The target was a UVR domain-containing protein, or possibly one domain of it: MTDRTRLEQRLAWALHGIRQSWGYADSARQVLDQLADAFPGEVEAAARISHLEGELRSMEFQRDTARAQLRAHIARAERKAERQ

The starting design was a minibinder of 94 residues: SEETVEIKATKEELVNLARLFFKGIKALVKEYKKNGESLSSDEVTDMILFLLFFGDHAIEAKKNGDEVTITISKEDHEKLIKLKNKFKKVLESQ

The two are predicted to dock like this:
Amino acid sequence: MTDRTRLEQRLAWALHGIRQSWGYADSARQVLDQLADAFPGEVEAAARISHLEGELRSMEFQRDTARAQLRAHIARAERKAERQ
Amino acid sequence: SEETVEIKATKEELVNLARLFFKGIKALVKEYKKNGESLSSDEVTDMILFLLFFGDHAIEAKKNGDEVTITISKEDHEKLIKLKNKFKKVLESQ
Repeated sequence: MTDRTRLEQRLAWALHGIRQSWGYADSARQVLDQLADAFPGEVEAAARISHLEGELRSMEFQRDTARAQLRAHIARAERKAERQ
Repeated sequence: SEETVEIKATKEELVNLARLFFKGIKALVKEYKKNGESLSSDEVTDMILFLLFFGDHAIEAKKNGDEVTITISKEDHEKLIKLKNKFKKVLESQ
């Protein structure tokens, strides 16, 4: 999946979240095509930034999951100790 | 190091900003192709990223009682205001 395709999907999802009052909003592809016609490098830069932000969120989720697992382990050990 | 501001926004306000940006982008691209000076390359990247930003926060607001508190850098807030004003101006001239 290309960075441009990823940006289109992200923007389409964002537009879906807001289009209730929009009703007839241009598709994400149409807006990006209009911008890319004159500014292809800038659309590519936005696509790359959006991709890297997604990678960062994935890494943060993995870290938070590991921390939650550690907290659960500690809590189980503490409950076991309290039964004595 | 980076100075930030906190802004309370409703889903409705975020939707209205997104609508302004969509209409403004179309108008500015049309004007740029005709006249060549209404839109810089830095602004193009920023306006795309702001659209994602509005959408993400509108989704969050919908989940949390149609309101969200947004933290944004002071610099990005100034960019947002400048783009908002530019879009209003170009749409009024249509």

The site was mostly helical. The binder's first helix lay along target Ile18, Val31, Leu35 and Phe39, while its second covered target Leu7, Leu11 and Ala46. Salt bridges to target Arg10 and Asp37 accompanied this hydrophobic packing. All structures and binding outcomes here were computed, not measured. Each variant was made from the best design so far, the template, and compared with it. Residues belong to the binder unless marked as the target's.

The first variant combined Arg19→Ala in the first helix with Gly55→Glu in the second, and was predicted to be harmless. Position 19 had no stable contact before or after. Glu55 rested on target Ala14, which glycine had only grazed, but Ala18 and Ile59 each lost some packing. Neither mutation was kept.

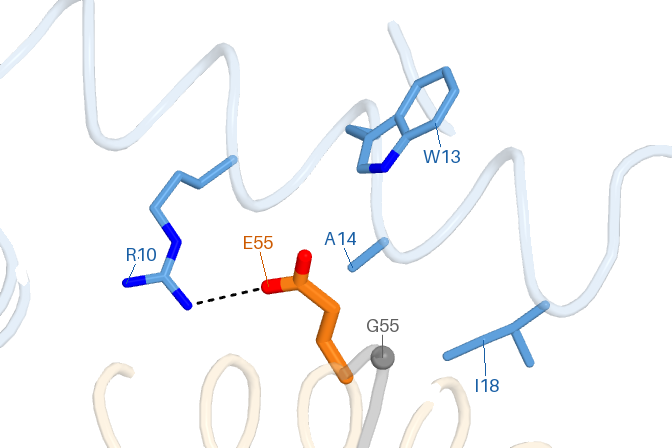
Gly55→Glu near target Ala14 and Ile18, with the old side chain gray, the new one orange and target residues blue. In every panel, a dashed line is a polar contact in that particular model; the text goes by what most predictions agree on, which may be fewer bonds.

Val15→Pro and Leu20→Pro in the first helix, with Gly55→Val, made the design less likely to bind, by the model. Val15 had leaned on target Ile18, but this variant could not be placed reliably. Prolines within a helix break its backbone hydrogen bonding, a plausible cause, although Val55 may have contributed.

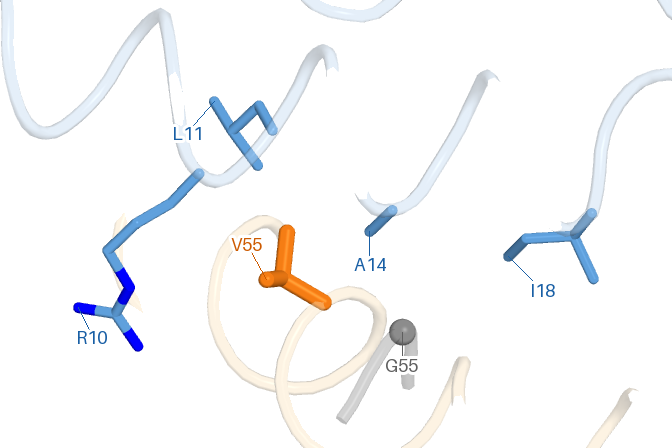
Gly55→Val near target Leu11, Ala14 and Ile18.

Arg19→Tyr with Ile25→Phe, both in the first helix, was predicted to be harmful. Ile25 had fitted against target Val31 and Leu35. A phenyl ring may have been too bulky there, but no dependable complex emerged, and neither mutation was tried alone.

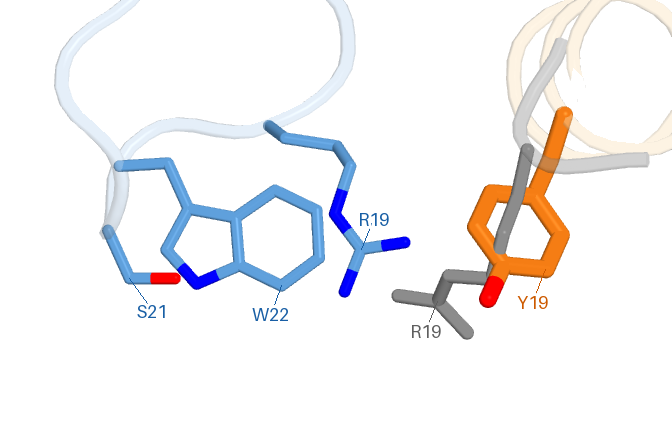
Arg19→Tyr beside target Arg19, Ser21 and Trp22.

Phe22→Asp, in the first helix, left the design about as likely to bind, by the model. The ring had touched target Leu15, Trp22 and Val31, whereas aspartate only brushed that valine. The contacts did not explain why this loss was tolerated, and the template stayed unchanged.

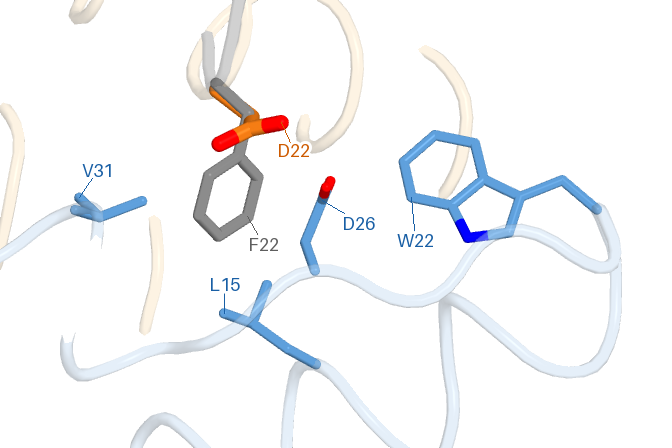
Phe22→Asp among target Leu15, Trp22 and Val31.

Arg19→Lys with Leu39→Phe, in the loop between the helices, was predicted to be harmless. Position 19 still had no lasting partner, and the new ring gave up leucine's contact with target Phe39, suggesting that this contact was dispensable. Neither was adopted.

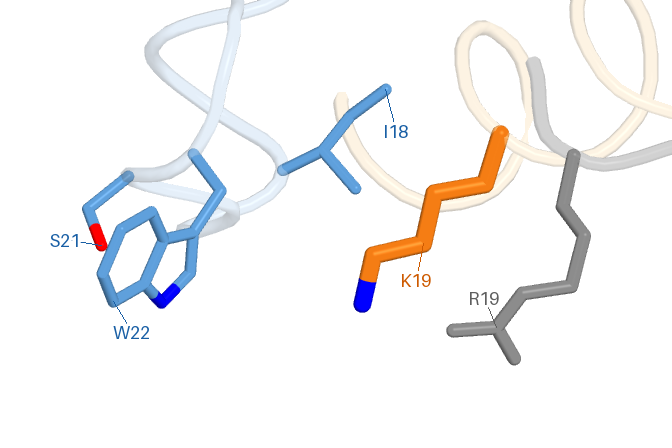
Arg19→Lys near target Ile18, Ser21 and Trp22.

Pairing Phe22→Val with Ile48→Gly was predicted to be harmful. From the second helix, Ile48 had reached into a hydrophobic cluster of target Leu7, Leu32, Leu35, Val43 and Ala46. Glycine would leave that space empty, a likely explanation, though the variant's placement was uncertain and position 22 changed too.

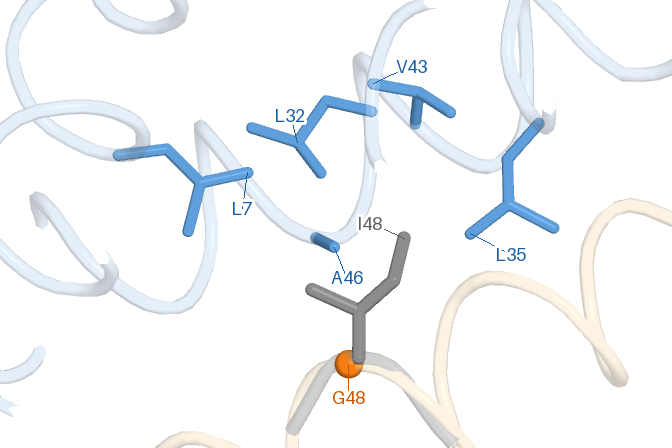
Ile48→Gly, overlaid on the template's pose, among target Leu7, Leu32, Leu35, Val43 and Ala46.

With Val15→Ala and Ala18→Gly, the design was more likely to bind, by the model. Both first-helix positions faced target Ile18: Ala15 still packed there, while Gly18 hardly reached it. Leu51 also gained contact with target Leu15, so the smaller residues perhaps let the helices settle differently. This became the template.

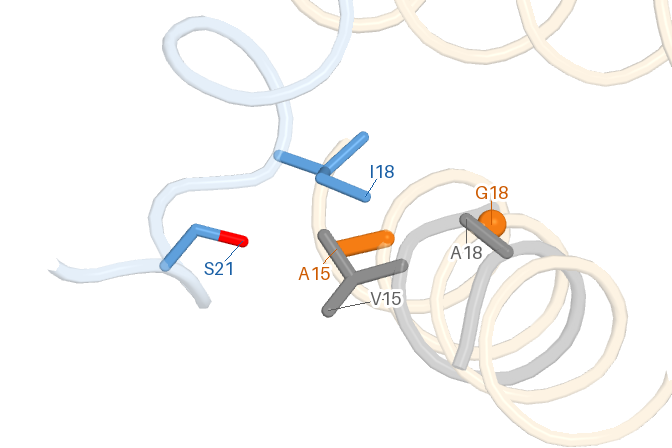
Val15→Ala and Ala18→Gly beside target Ile18 and Ser21.

Ile59→Asn, in the second helix, was predicted to be helpful. Isoleucine had lain against target Trp13 and Gly17. Asparagine stayed against the tryptophan and hydrogen-bonded to its backbone, suggesting that an amide suited the accessible main chain here. The mutation was carried forward.

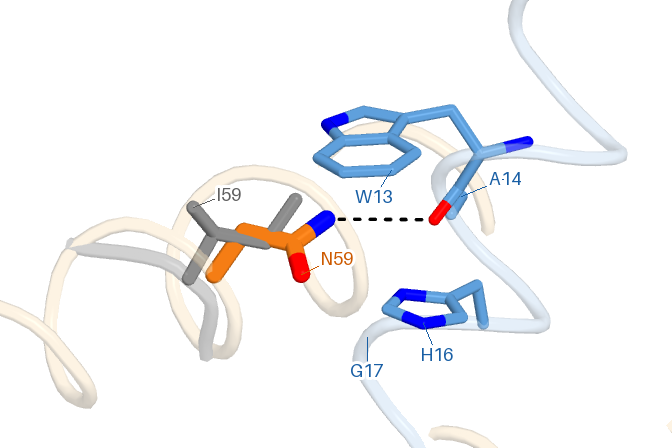
Ile59→Asn beside target Trp13, His16 and Gly17.

Phe22→Met made binding less likely, by the model. Methionine retained the ring's contacts with target Leu15 and Val31 but not its recently acquired one with target Gln20, and Val29 came off target Leu35. Those losses may have mattered in this template, although an earlier one had tolerated aspartate. Phe22 stayed.

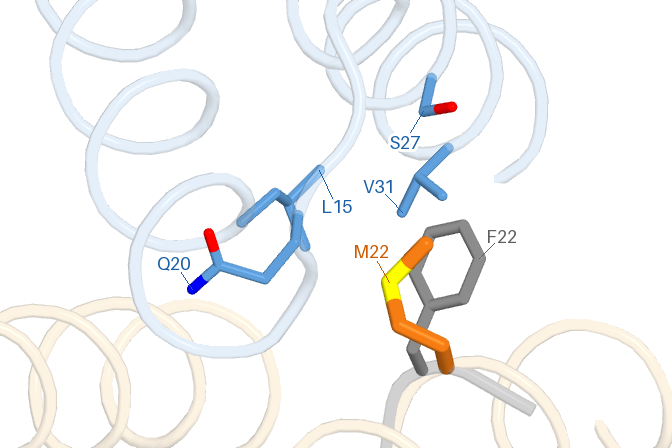
Phe22→Met among target Leu15, Gln20 and Val31.

Next came Arg19→Gln with Asp56→Glu, which together were predicted to be helpful. In this template Arg19 had hydrogen-bonded to the backbone of target Ile18; glutamine preserved that bond and added packing on the same residue. Glu56, in the second helix, maintained the salt bridge to target Arg10, while Asn59 gained hydrogen bonds to target His16 and the backbone of target Gly17. Credit could not be divided, and both mutations entered the template.

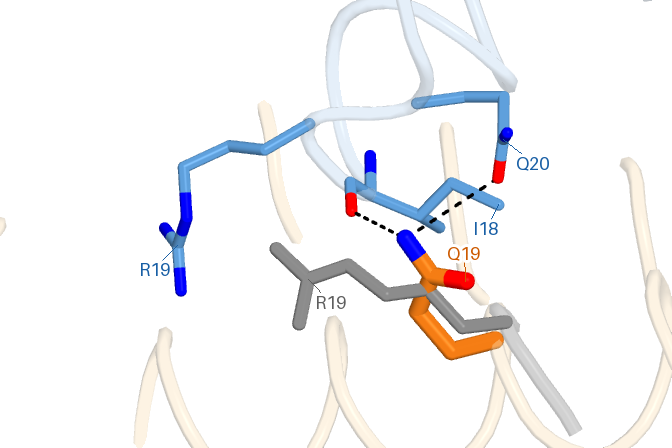
Arg19→Gln beside target Ile18, Arg19 and Gln20.

The variant with Phe22→Gln and Glu56→Lys was far less likely to bind, by the model. Gln22 traded the ring's packing for a hydrogen bond to target Gln20. Lys56 lost the salt bridge to target Arg10 and brought a positive charge near target Arg57. Charge reversal was a plausible culprit, though it was not isolated, and Gln19 and Asn59 also lost hydrogen bonds.

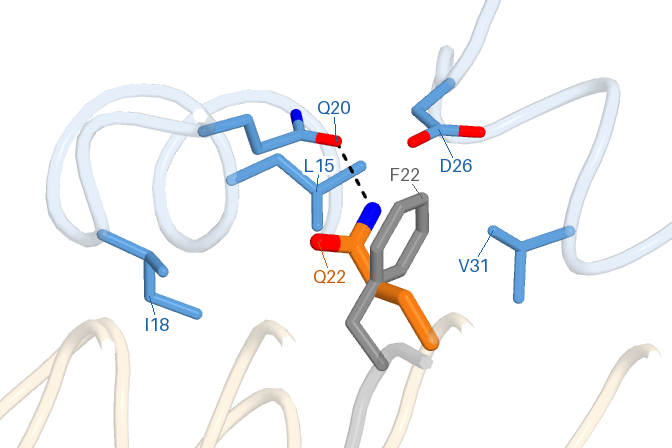
Phe22→Gln among target Leu15, Ile18, Gln20 and Val31.

Phe22→Tyr, Ser41→Pro and Thr45→Pro were jointly predicted to be helpful. Tyrosine kept a ring against target Leu15 and Gln20. The prolines gave up hydrogen bonds to target Glu42 but packed against it, with Pro41 also meeting target Phe39 and Pro45 meeting target Ala46. Both sat early in the second helix, and proline is generally easier to accommodate near a helix's start. Ile48 also regained contact with target Leu7. All three were kept, their separate effects unknown.

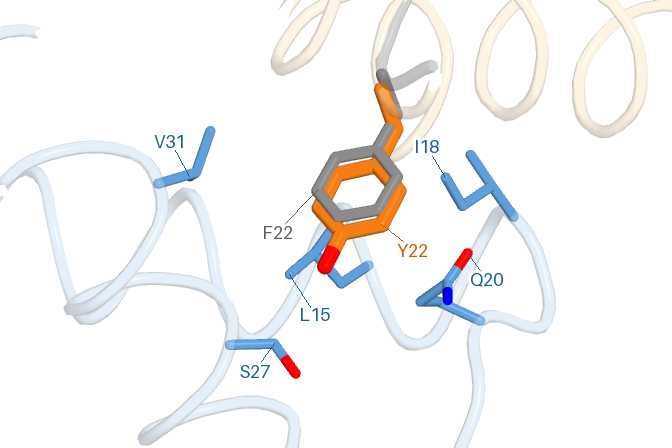
Phe22→Tyr among target Leu15, Ile18, Gln20 and Val31.

Lys26→Phe, in the first helix, was predicted to be harmless. Lysine had skimmed target Val31 and Gln34, and the ring lay against both as well as target Gln30. The extra contact brought no evident advantage, so Lys26 remained.

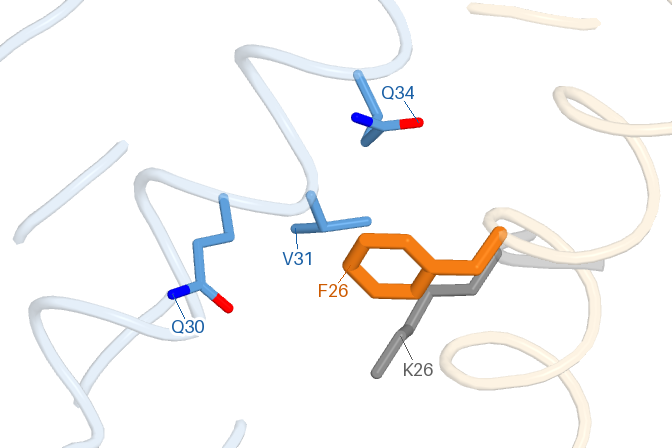
Lys26→Phe beside target Gln30, Val31 and Gln34.

After Leu52→Ile, in the second helix, binding was about as likely as before, by the model. Both isomers touched target Arg10 and Leu11, with isoleucine exchanging target Leu7 for target Ala14. That looked like an even hydrophobic trade, and leucine stayed.

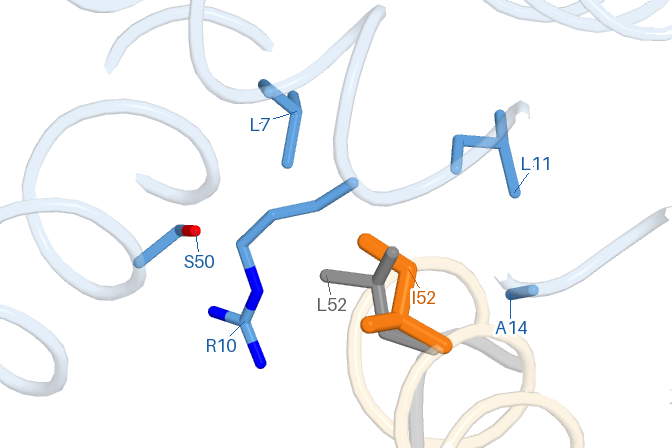
Leu52→Ile among target Leu7, Arg10, Leu11 and Ala14.

Lys11→Glu with Gln19→Arg, both in the first helix, was predicted to be harmless. Glu11 formed a salt bridge with target Arg19, which lysine had scarcely reached. The binder's new Arg19 held onto target Ile18 but sat near that same target arginine, so attraction and repulsion may have cancelled. Neither was retained.

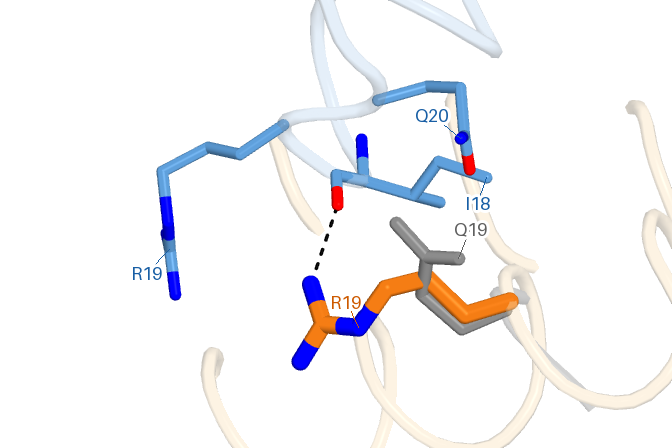
Gln19→Arg beside target Ile18, Arg19 and Gln20.

The combination of Ala15→Phe, Gly18→Ile and Leu39→Ile was predicted to be harmful. Ile39 preserved the contact with target Phe39. Phe15 and the binder's Ile18 both pressed on target Ile18, while Gln19 lost its packing and backbone hydrogen bond there, and Tyr22 left target Leu15. The added bulk may have pushed these neighbours off their partners.

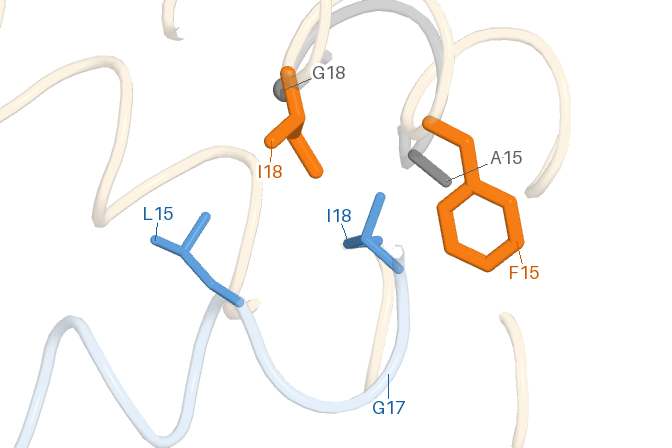
Ala15→Phe and Gly18→Ile near target Leu15, Gly17 and Ile18.

Pro41→Arg with Glu56→Asp made little difference to the modelled likelihood of binding. Arg41 kept proline's packing partners and added a salt bridge to target Glu42, while Pro45 slipped off target Ala46. Asp56 still paired with target Arg10, suggesting that either acid could serve. The template stood.

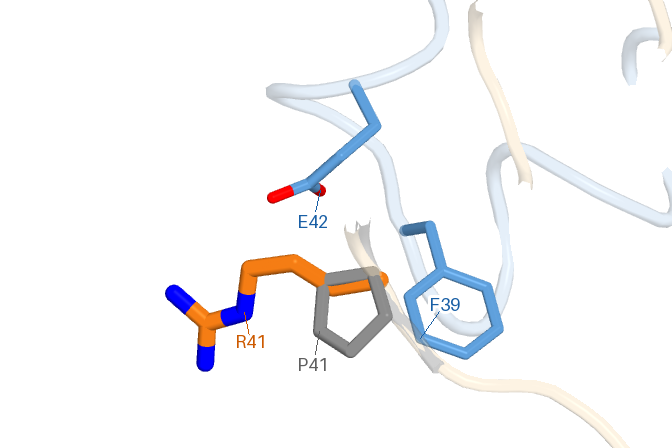
Pro41→Arg beside target Phe39 and Glu42.

Leu52→Tyr with Ala58→Asp, both in the second helix, was predicted to be very harmful. Tyrosine kept leucine's contacts and added hydrogen bonds to target Arg10 and Glu53. However, Asp58 largely lost alanine's contact with target Gly17, and Asn59 lost its hydrogen bonds to target His16 and Gly17. A carboxylate may have fitted poorly so near the target's backbone, or the larger ring may have shifted the helix.

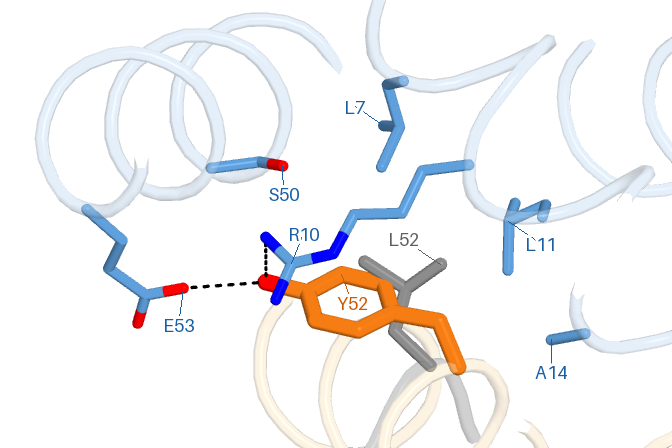
Leu52→Tyr among target Leu7, Arg10, Leu11, Ser50 and Glu53.

The best design overall carried Val15→Ala, Ala18→Gly, Arg19→Gln, Phe22→Tyr, Ser41→Pro, Thr45→Pro, Asp56→Glu and Ile59→Asn. By the model, it was far more likely to bind than the starting design, and its interface was predicted with confidence.

Its sequence was: SEETVEIKATKEELANLGQLFYKGIKALVKEYKKNGESLSPDEVPDMILFLLFFGEHANEAKKNGDEVTITISKEDHEKLIKLKNKFKKVLESQ

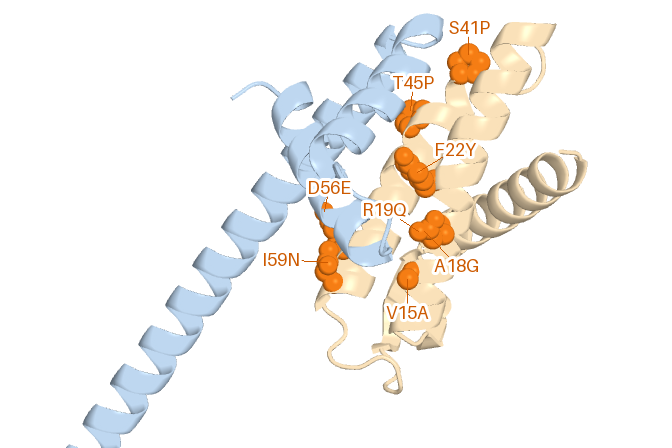
The whole final complex, with the target pale blue, the binder pale orange and side chains that differ from the start as orange spheres.

Against this target, the predictions favored a hydrophobic core with polar partners around it. Ile48 filled the cluster around target Leu32, Leu35 and Val43, supported by Ile25, Val29 and Val44, while Leu51 and either leucine or isoleucine at 52 covered target Leu11. They favored an acid at 56 for target Arg10, and asparagine at 59 for target His16 and the nearby backbone, the only mutation predicted to help on its own.

Around target Ile18, the preferred designs had small residues at 15 and 18, with glutamine at 19 bonding to the backbone. Tyrosine at 22 and prolines at 41 and 45 were favored as a set, although the early tolerance of aspartate at 22 argued against a strict need for a ring. Extra contacts from positions 11, 26 and 41 brought no clear predicted gain.

The predictions disfavored methionine at 22. The other things to avoid were inferred from combined mutations: proline at 15 or 20, bulk at 15 and 18, large rings at 25 or 52, glycine at 48, a positive charge at 56 and an acid in place of the small Ala58.